# Side-chain replacements in a minibinder against a Halomonas DUF4376 protein

The target is a DUF4376 domain-containing protein from Halomonas, and the sequence used may represent only one domain of it.

Target sequence: MNYYYSPSTNAFYPLSLRPGYERSDNWPADAIQVTEEEFSMYGRRVPPHGMRRGSDDEGRPVWVPIPPPELADIAARKLASIESSRKAAESEGVEISGIRYAGDPGNRQAIREALENAQDKGIDTFKRWKDSDDQFHLDHPVADVWAALRAIAERRSELIDREGELAKQIDDALEAEDREALEAIEWSEG

Starting binder, 83 residues: QEKLTEEEIIELLEEEEEVLEKIIKEKKNSGEEILEIFKNLLEVLIKNGNDLKIFKDFFYAFMANSGVDPKVYYEFEEYIEKQ

Here is the predicted structure of the unmutated complex.
Amino acid sequence: MNYYYSPSTNAFYPLSLRPGYERSDNWPADAIQVTEEEFSMYGRRVPPHGMRRGSDDEGRPVWVPIPPPELADIAARKLASIESSRKAAESEGVEISGIRYAGDPGNRQAIREALENAQDKGIDTFKRWKDSDDQFHLDHPVADVWAALRAIAERRSELIDREGELAKQIDDALEAEDREALEAIEWSEG
Amino acid sequence: QEKLTEEEIIELLEEEEEVLEKIIKEKKNSGEEILEIFKNLLEVLIKNGNDLKIFKDFFYAFMANSGVDPKVYYEFEEYIEKQ
């Protein structure tokens, strides 16, 4: 019988390490001695589904239900999830004439820089263009890359509008305290 | 190396507890890294000829308090109990 349990810390403390805990003022004042069976059950076993370790009215370890998440926490996770989904959809980019142009921030910047250089040099074709599927195209029209950049911008604007629509639905469900509605909201383009 | 005193063992475990708690806070794939630390501590105690009671008490309490799935350390537990 070599372990103590503290309800306030929800943790077990071995008797053999008590001198170290006391030296650092870390031995809990509410620690009570527990049986080897209690330590085995509540310290060494996986909790039953939906349960966590807690304490009873006498300060002993027991299984208690995990409380459901607060609605505000659910809403925050939903907002983060739809933003992540919007960014993934944005990064897929556009396809023009069988050629894919990725829409991630890095590629948008690379396209902008290439177009600025072409404008500065007065060229209307790229000698060699590497697309977002790693295929090379000779004498690739600068106008096609401008069209791709504009299409990427339009696509991003549509996706941001959709994110805003879902964010409003989340806010409305949270304000109404409607857990079922809040949990049902997922990313979709419509 | 000569046997550590009980106070020296407790101090060693307290120092490693700080490292272990930092690893848990990072919330990454920590099980292997945690077991490596315990393996190294065990090797020191075995090499010095120390009794393993305090080490075992610390190990089982730490695992109980950390929330690590017991399945992660079953093989290491078997090894400890044979020593």

The site on the target combines strand residues (Tyr3, Ala11, Phe12, Pro14, Arg53), a helical stretch from Ser16 to Arg23, and a patch around Phe39, Gly43 and Arg44. The binder faces it with helices 1, 3 and 4. All structures and effects described here come from computational prediction and assessment of the interface, not from measurement. Each step modifies the working design, the best sequence at that point.

## Step 1: E11D

The binder with E11D is predicted to match the working design. Glu11, in helix 1, has no steady partner, whereas the shorter Asp11 forms a salt bridge with target Arg23. The added charge pair brings no evident benefit, and Glu11 stays.

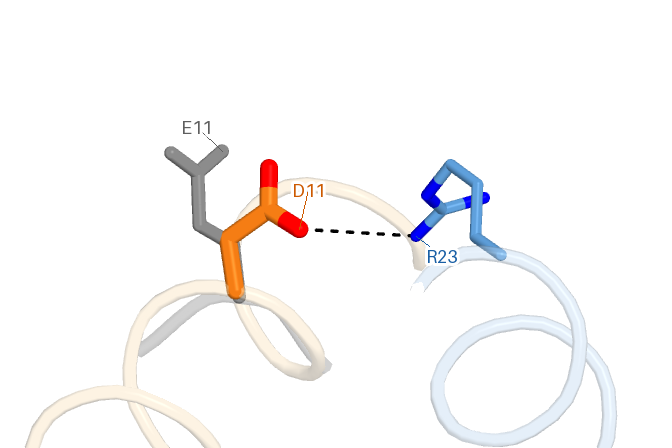
E11D beside target Arg23, with the old side chain gray, the new one orange and target residues blue. These views use one predicted model apiece and draw its polar contacts as dashes; the text counts only contacts that most of the models share.

## Step 2: D57N

Against the working design, the D57N variant loses on predicted affinity. Asp57, in helix 3, rests on target Pro14 and hydrogen-bonds to Ser16. The neutral Asn57 trades these for packing and a hydrogen bond with target Tyr3, while binder Ile54 loses target Leu17. The carboxylate probably suits the serine hydroxyl better, and Asp57 is kept.

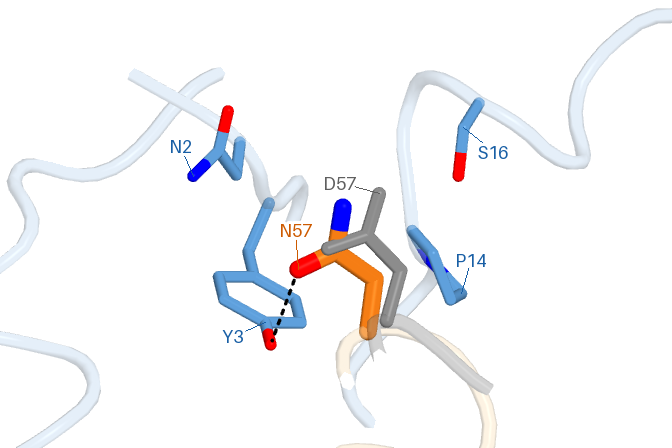
D57N with target Asn2, Tyr3, Pro14 and Ser16.

## Step 3: E7D, K28P, F38L and P70K

In the modelled complex, the variant with E7D, K28P, F38L and P70K is predicted to bind more favorably than the working design. Asp7, in helix 1, makes a salt bridge to target Arg23 that Glu7 lacked. In helix 4, Pro70 touched target Val46, and Lys70 lies against Arg44 instead. Binder positions 28 (a loop) and 38 (helix 2) have no steady target contact before or after. No single replacement can be credited, and all four are carried forward.

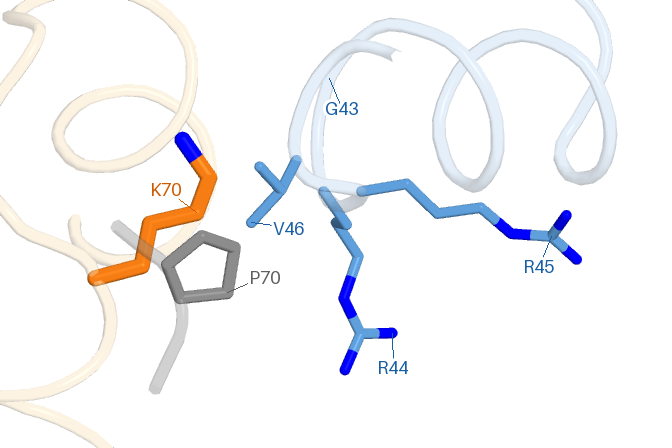
P70K with target Gly43, Arg44, Arg45 and Val46.

## Step 4: D7E

If D7E is made, the binder is expected to bind about equally well. Restoring glutamate removes the salt bridge to target Arg23 at no apparent cost, so that bridge is unlikely to explain the previous gain. Asp7 remains in the working design.

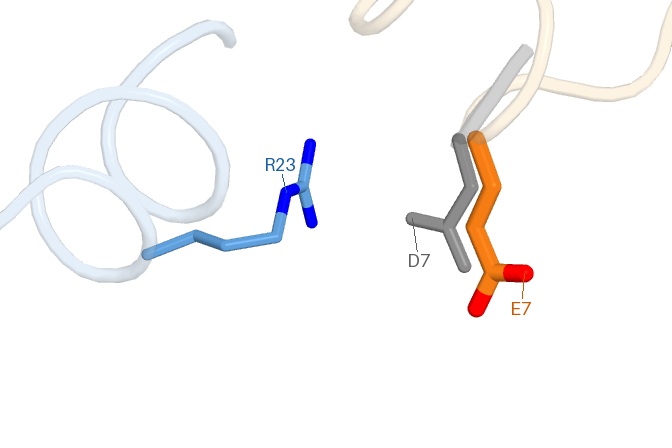
D7E beside target Arg23.

## Step 5: F58E

The binder with F58E is predicted to underperform the working design by a wide margin. Glu58, in helix 3, still reaches target Leu17, but puts a charge where an aromatic ring met a hydrophobic side chain. Binder Ile10, Ile54 and Asp57 also lose their packing with target Pro19, Leu17 and Pro14, respectively. This patch appears to need nonpolar cover, so Phe58 stays.

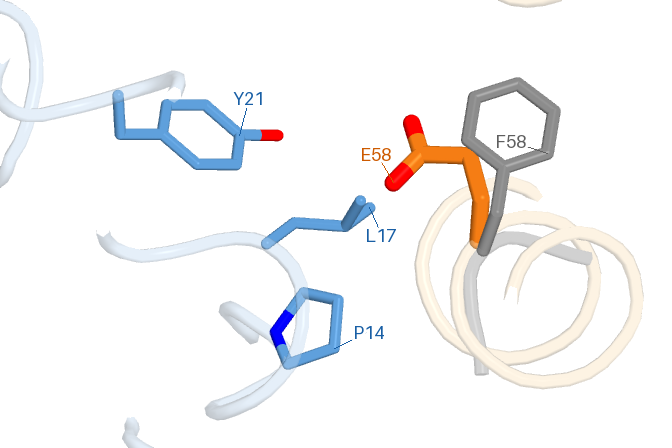
F58E with target Pro14, Leu17 and Tyr21.

## Step 6: I10Y, E14L, Y60W and A64V

The variant combining I10Y, E14L, Y60W and A64V loses to the working design on computed affinity. In helix 1, Tyr10 adds a hydrogen bond to the target Ser16 backbone, and Leu14 exchanges a hydrogen bond with target Ser24 for packing against Tyr21. In helix 3, Trp60 keeps target Arg44 but loses Phe39. Val64 touches more of the target than Ala64, yet lacks its backbone hydrogen bond to Arg53. The responsible change cannot be singled out, and the set is dropped.

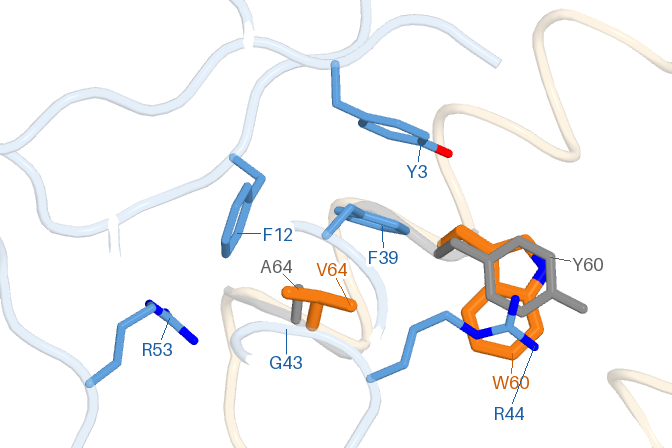
A64V and Y60W with target Tyr3, Phe12, Phe39, Gly43, Arg44 and Arg53.

## Step 7: I10T

In the modelled complex, the I10T variant binds less favorably than the working design. Ile10 lies against target Leu17 and Pro19. Thr10 keeps Leu17 and hydrogen-bonds to Arg23, but Pro19 is lost, as is binder Ile54's contact with Leu17. The polar bond seems a poor exchange for hydrophobic packing, and Ile10 is retained.

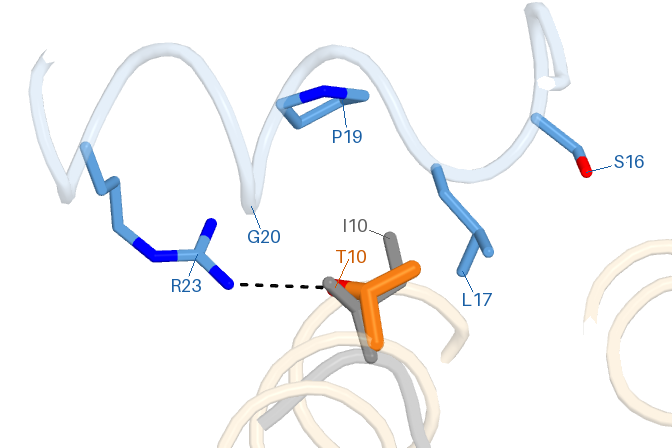
I10T with target Ser16, Leu17, Pro19, Gly20 and Arg23.

## Step 8: I54L, D57N, Y60R and E77K

With I54L, D57N, Y60R and E77K, the binder is expected to bind far worse. The variant cannot be placed reliably on the target, so its contacts are unknown. Binder Tyr60 had rested against target Arg44, and Glu77 had formed a salt bridge with it. Positive charges at both positions plausibly repel that arginine, although D57N is already unfavorable alone. None is adopted.

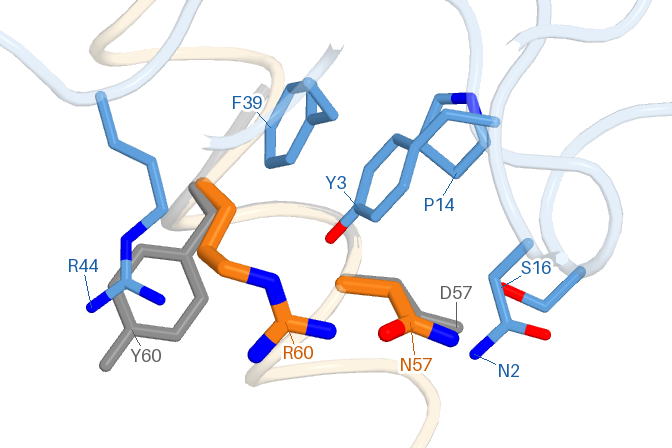
D57N and Y60R, laid onto the earlier design's pose, with target Asn2, Tyr3, Pro14, Ser16, Phe39 and Arg44.

## Step 9: I10S, L13W, D57T and Y60I

The binder with I10S, L13W, D57T and Y60I is predicted to fall far short of the working design. Its pose shifts. Ser10 loses target Leu17 and Pro19, and Trp13 finds no steady partner where Leu13 grazed Leu17. Thr57 touches target Pro14 and Leu17 without the Ser16 hydrogen bond, while Ile60 keeps Phe39 but not Arg44. These losses may compound one another, and the set is discarded.

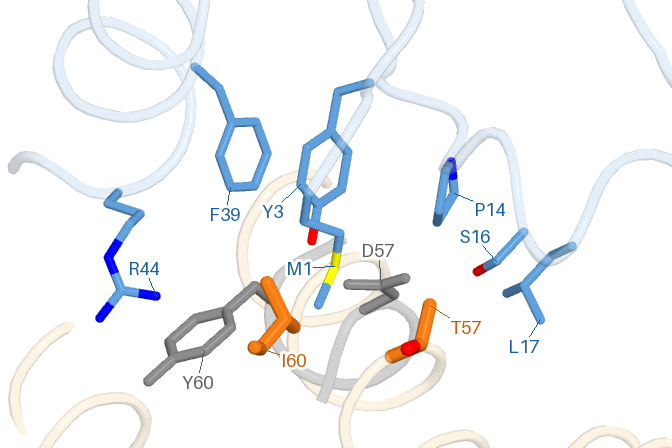
D57T and Y60I with target Tyr3, Pro14, Ser16, Leu17, Phe39 and Arg44.

## Step 10: E14L, E17T, D57S and A61L

Against the working design, the variant with E14L, E17T, D57S and A61L loses heavily on predicted affinity. No dependable binding position emerges. The replacements remove binder Glu17 and Asp57, which hydrogen-bonded to target Tyr21 and Ser16, and enlarge Ala61, which sat against target Pro14. Crowding there is possible but unproven. The working design is unchanged.

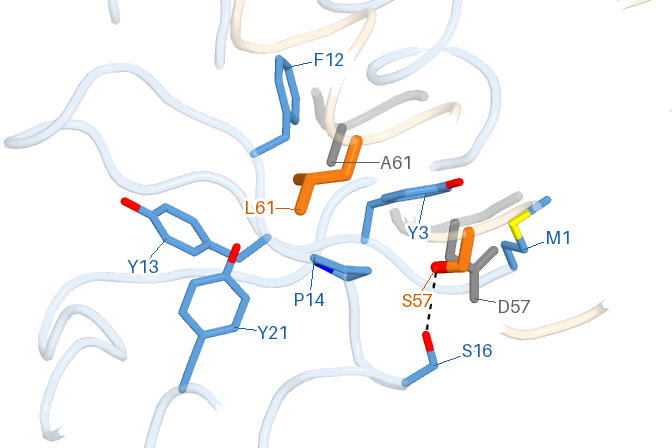
A61L and D57S with target Tyr3, Phe12, Tyr13, Pro14, Ser16 and Tyr21.

## Step 11: K53R, I54L, D57M and K70R

In simulations, the variant with K53R, I54L, D57M and K70R is predicted to bind much less favorably than the working design. Arg53 of the binder loses Lys53's marginal contact with target Ser16, and Leu54 only brushes Ser16 where Ile54 engaged Leu17. Met57 lies along target Asn2, Pro14 and Ser16, but cannot replace the carboxylate's hydrogen bond. Arg70 merely skims target Arg44 and its neighbors. The interface seems looser in several places, and nothing is kept.

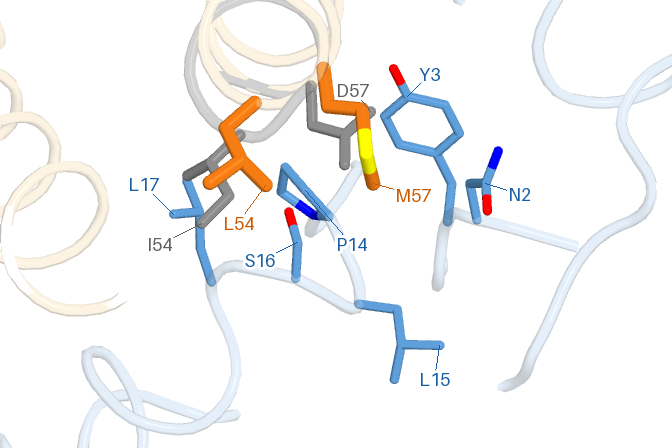
D57M and I54L with target Asn2, Tyr3, Pro14, Leu15, Ser16 and Leu17.

## Step 12: F58M

If F58M is made, the binder is expected to bind worse. Met58 meets target Leu17 just as Phe58 does, so the contacts do not explain the loss. The milder penalty than with glutamate suggests that nonpolar character helps, while the rigid ring may fit better still. Phe58 stays.

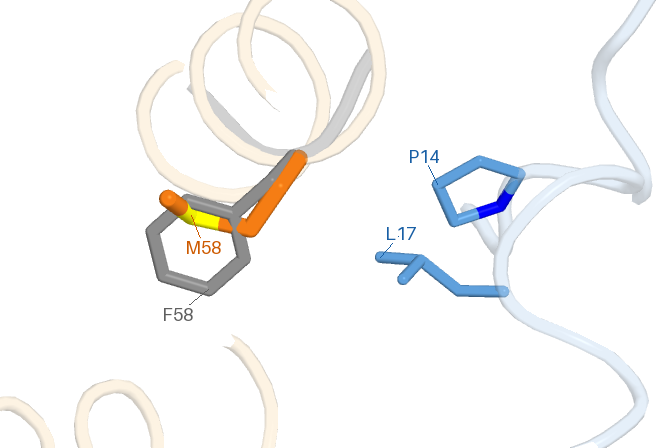
F58M with target Pro14 and Leu17.

## Step 13: E14L

The binder with E14L alone is predicted to outbind the working design. Glu14 touches target Gly20 and hydrogen-bonds to Ser24. Leu14 gives up that bond and covers both Gly20 and Tyr21, where a glycine and an aromatic ring plausibly favor a nonpolar partner. Binder Asn65 also regains packing with target Phe12, while Ile10 loses Pro19. E14L is carried forward, and the losses in steps 6 and 10 probably arose from its companion replacements.

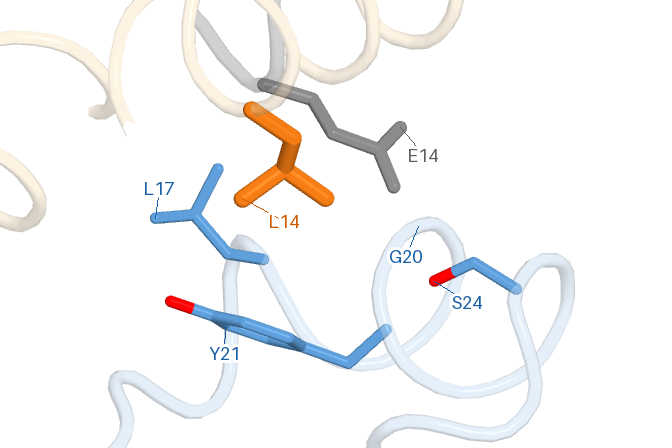
E14L with target Leu17, Gly20, Tyr21 and Ser24.

## Step 14: N65Q

The N65Q variant loses to the new working design on computed affinity. Gln65, in helix 3, preserves the contact with target Ala11 and the hydrogen bond to the Phe12 backbone, but no longer nestles against Phe12. Binder Ala64 loses target Phe39, and Asp57 loses a backbone hydrogen bond with target Tyr3. The extra methylene may push the helix out of position, so Asn65 is retained.

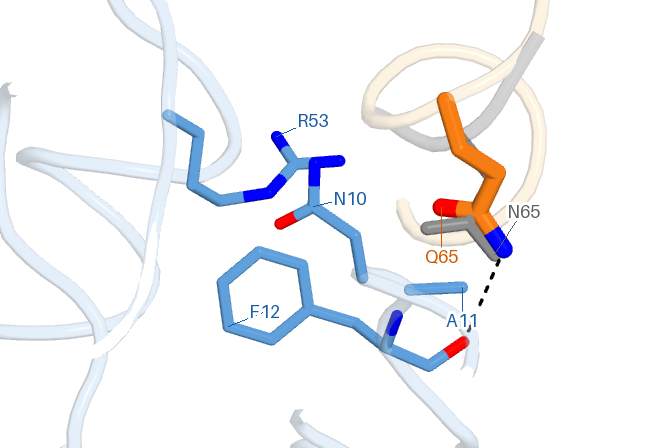
N65Q with target Asn10, Ala11, Phe12 and Arg53.

## Step 15: I10W, E11D, D57M and N65F

In the modelled complex, the variant with I10W, E11D, D57M and N65F binds far less favorably than the working design. Its placement is too uncertain to assign contacts. Met57 and Phe65 lack the polar groups that bonded to target Ser16 and the Phe12 backbone, and Trp10 adds bulk where Ile10 met Leu17. Any of these could contribute, whereas E11D was neutral in the starting design. All are dropped.

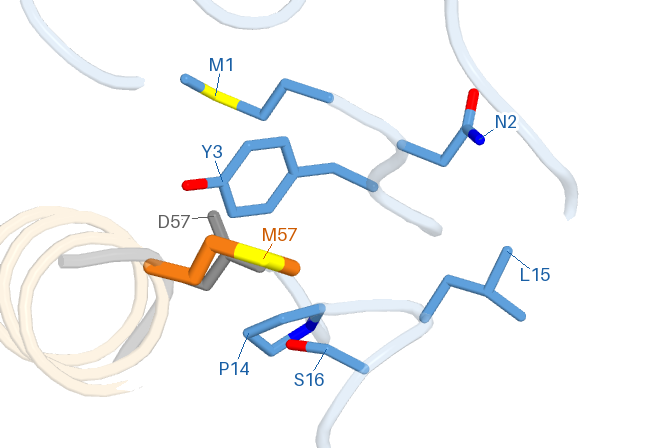
D57M, laid onto the earlier design's pose, with target Asn2, Tyr3, Pro14, Leu15 and Ser16.

## Step 16: E11M, E17D, A64M and E77D

With E11M, E17D, A64M and E77D, the binder is expected to bind much worse. Met11 only grazes target Arg23. Asp17 and Asp77, apparently too short, lose the hydrogen bond to target Tyr21 and the salt bridge to Arg44, respectively. Met64 reaches Arg44 but gives up target Phe12 and the backbone hydrogen bond to Arg53. The individual costs are unresolved, and the set is not adopted.

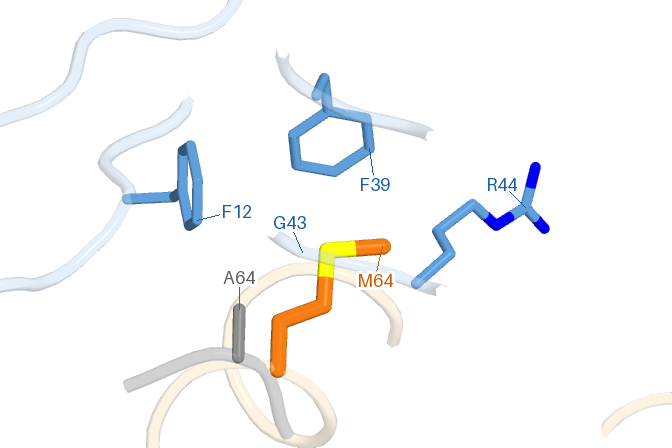
A64M with target Phe12, Phe39, Gly43 and Arg44.

## Final design and what the predictions favor

The best design is that of step 13, carrying E7D, E14L, K28P, F38L and P70K. It is predicted to bind better than the starting design, with a confidently modelled interface.

Final binder: QEKLTEDEIIELLLEEEEVLEKIIKEKPNSGEEILEILKNLLEVLIKNGNDLKIFKDFFYAFMANSGVDKKVYYEFEEYIEKQ

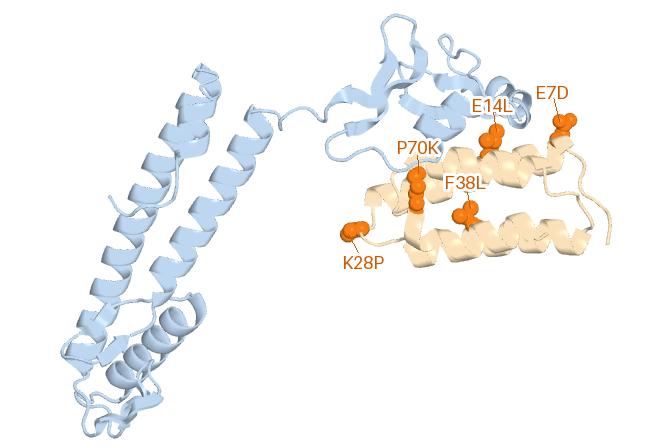
The final complex, with the target pale blue, the binder pale orange and side chains that differ from the start as orange spheres.

The predictions favor hydrophobic cover of the target's Leu17 by binder Ile10, Ile54 and Phe58, and of its Gly20 and Tyr21 by Leu14. They also favor short polar side chains in helix 3: Asp57 for target Ser16, and Asn65 for the Phe12 backbone. Single replacements support the choices at binder positions 10, 14, 57, 58 and 65.

Other preferences rest on combined replacements and are less certain. These are small alanines at binder positions 61 and 64, Tyr60 across target Phe39 and Arg44, and full-length glutamates at 17 and 77 to reach target Tyr21 and Arg44. Binder Lys70 also borders Arg44, though its own contribution is unknown.

Salt bridges from binder positions 7 or 11 to target Arg23 offer little predicted gain. The models argue against polar side chains at 10 and 58, replacing Asp57 and lengthening Asn65, and more tentatively against added bulk at 61 and 64 or positive charge at 60 and 77.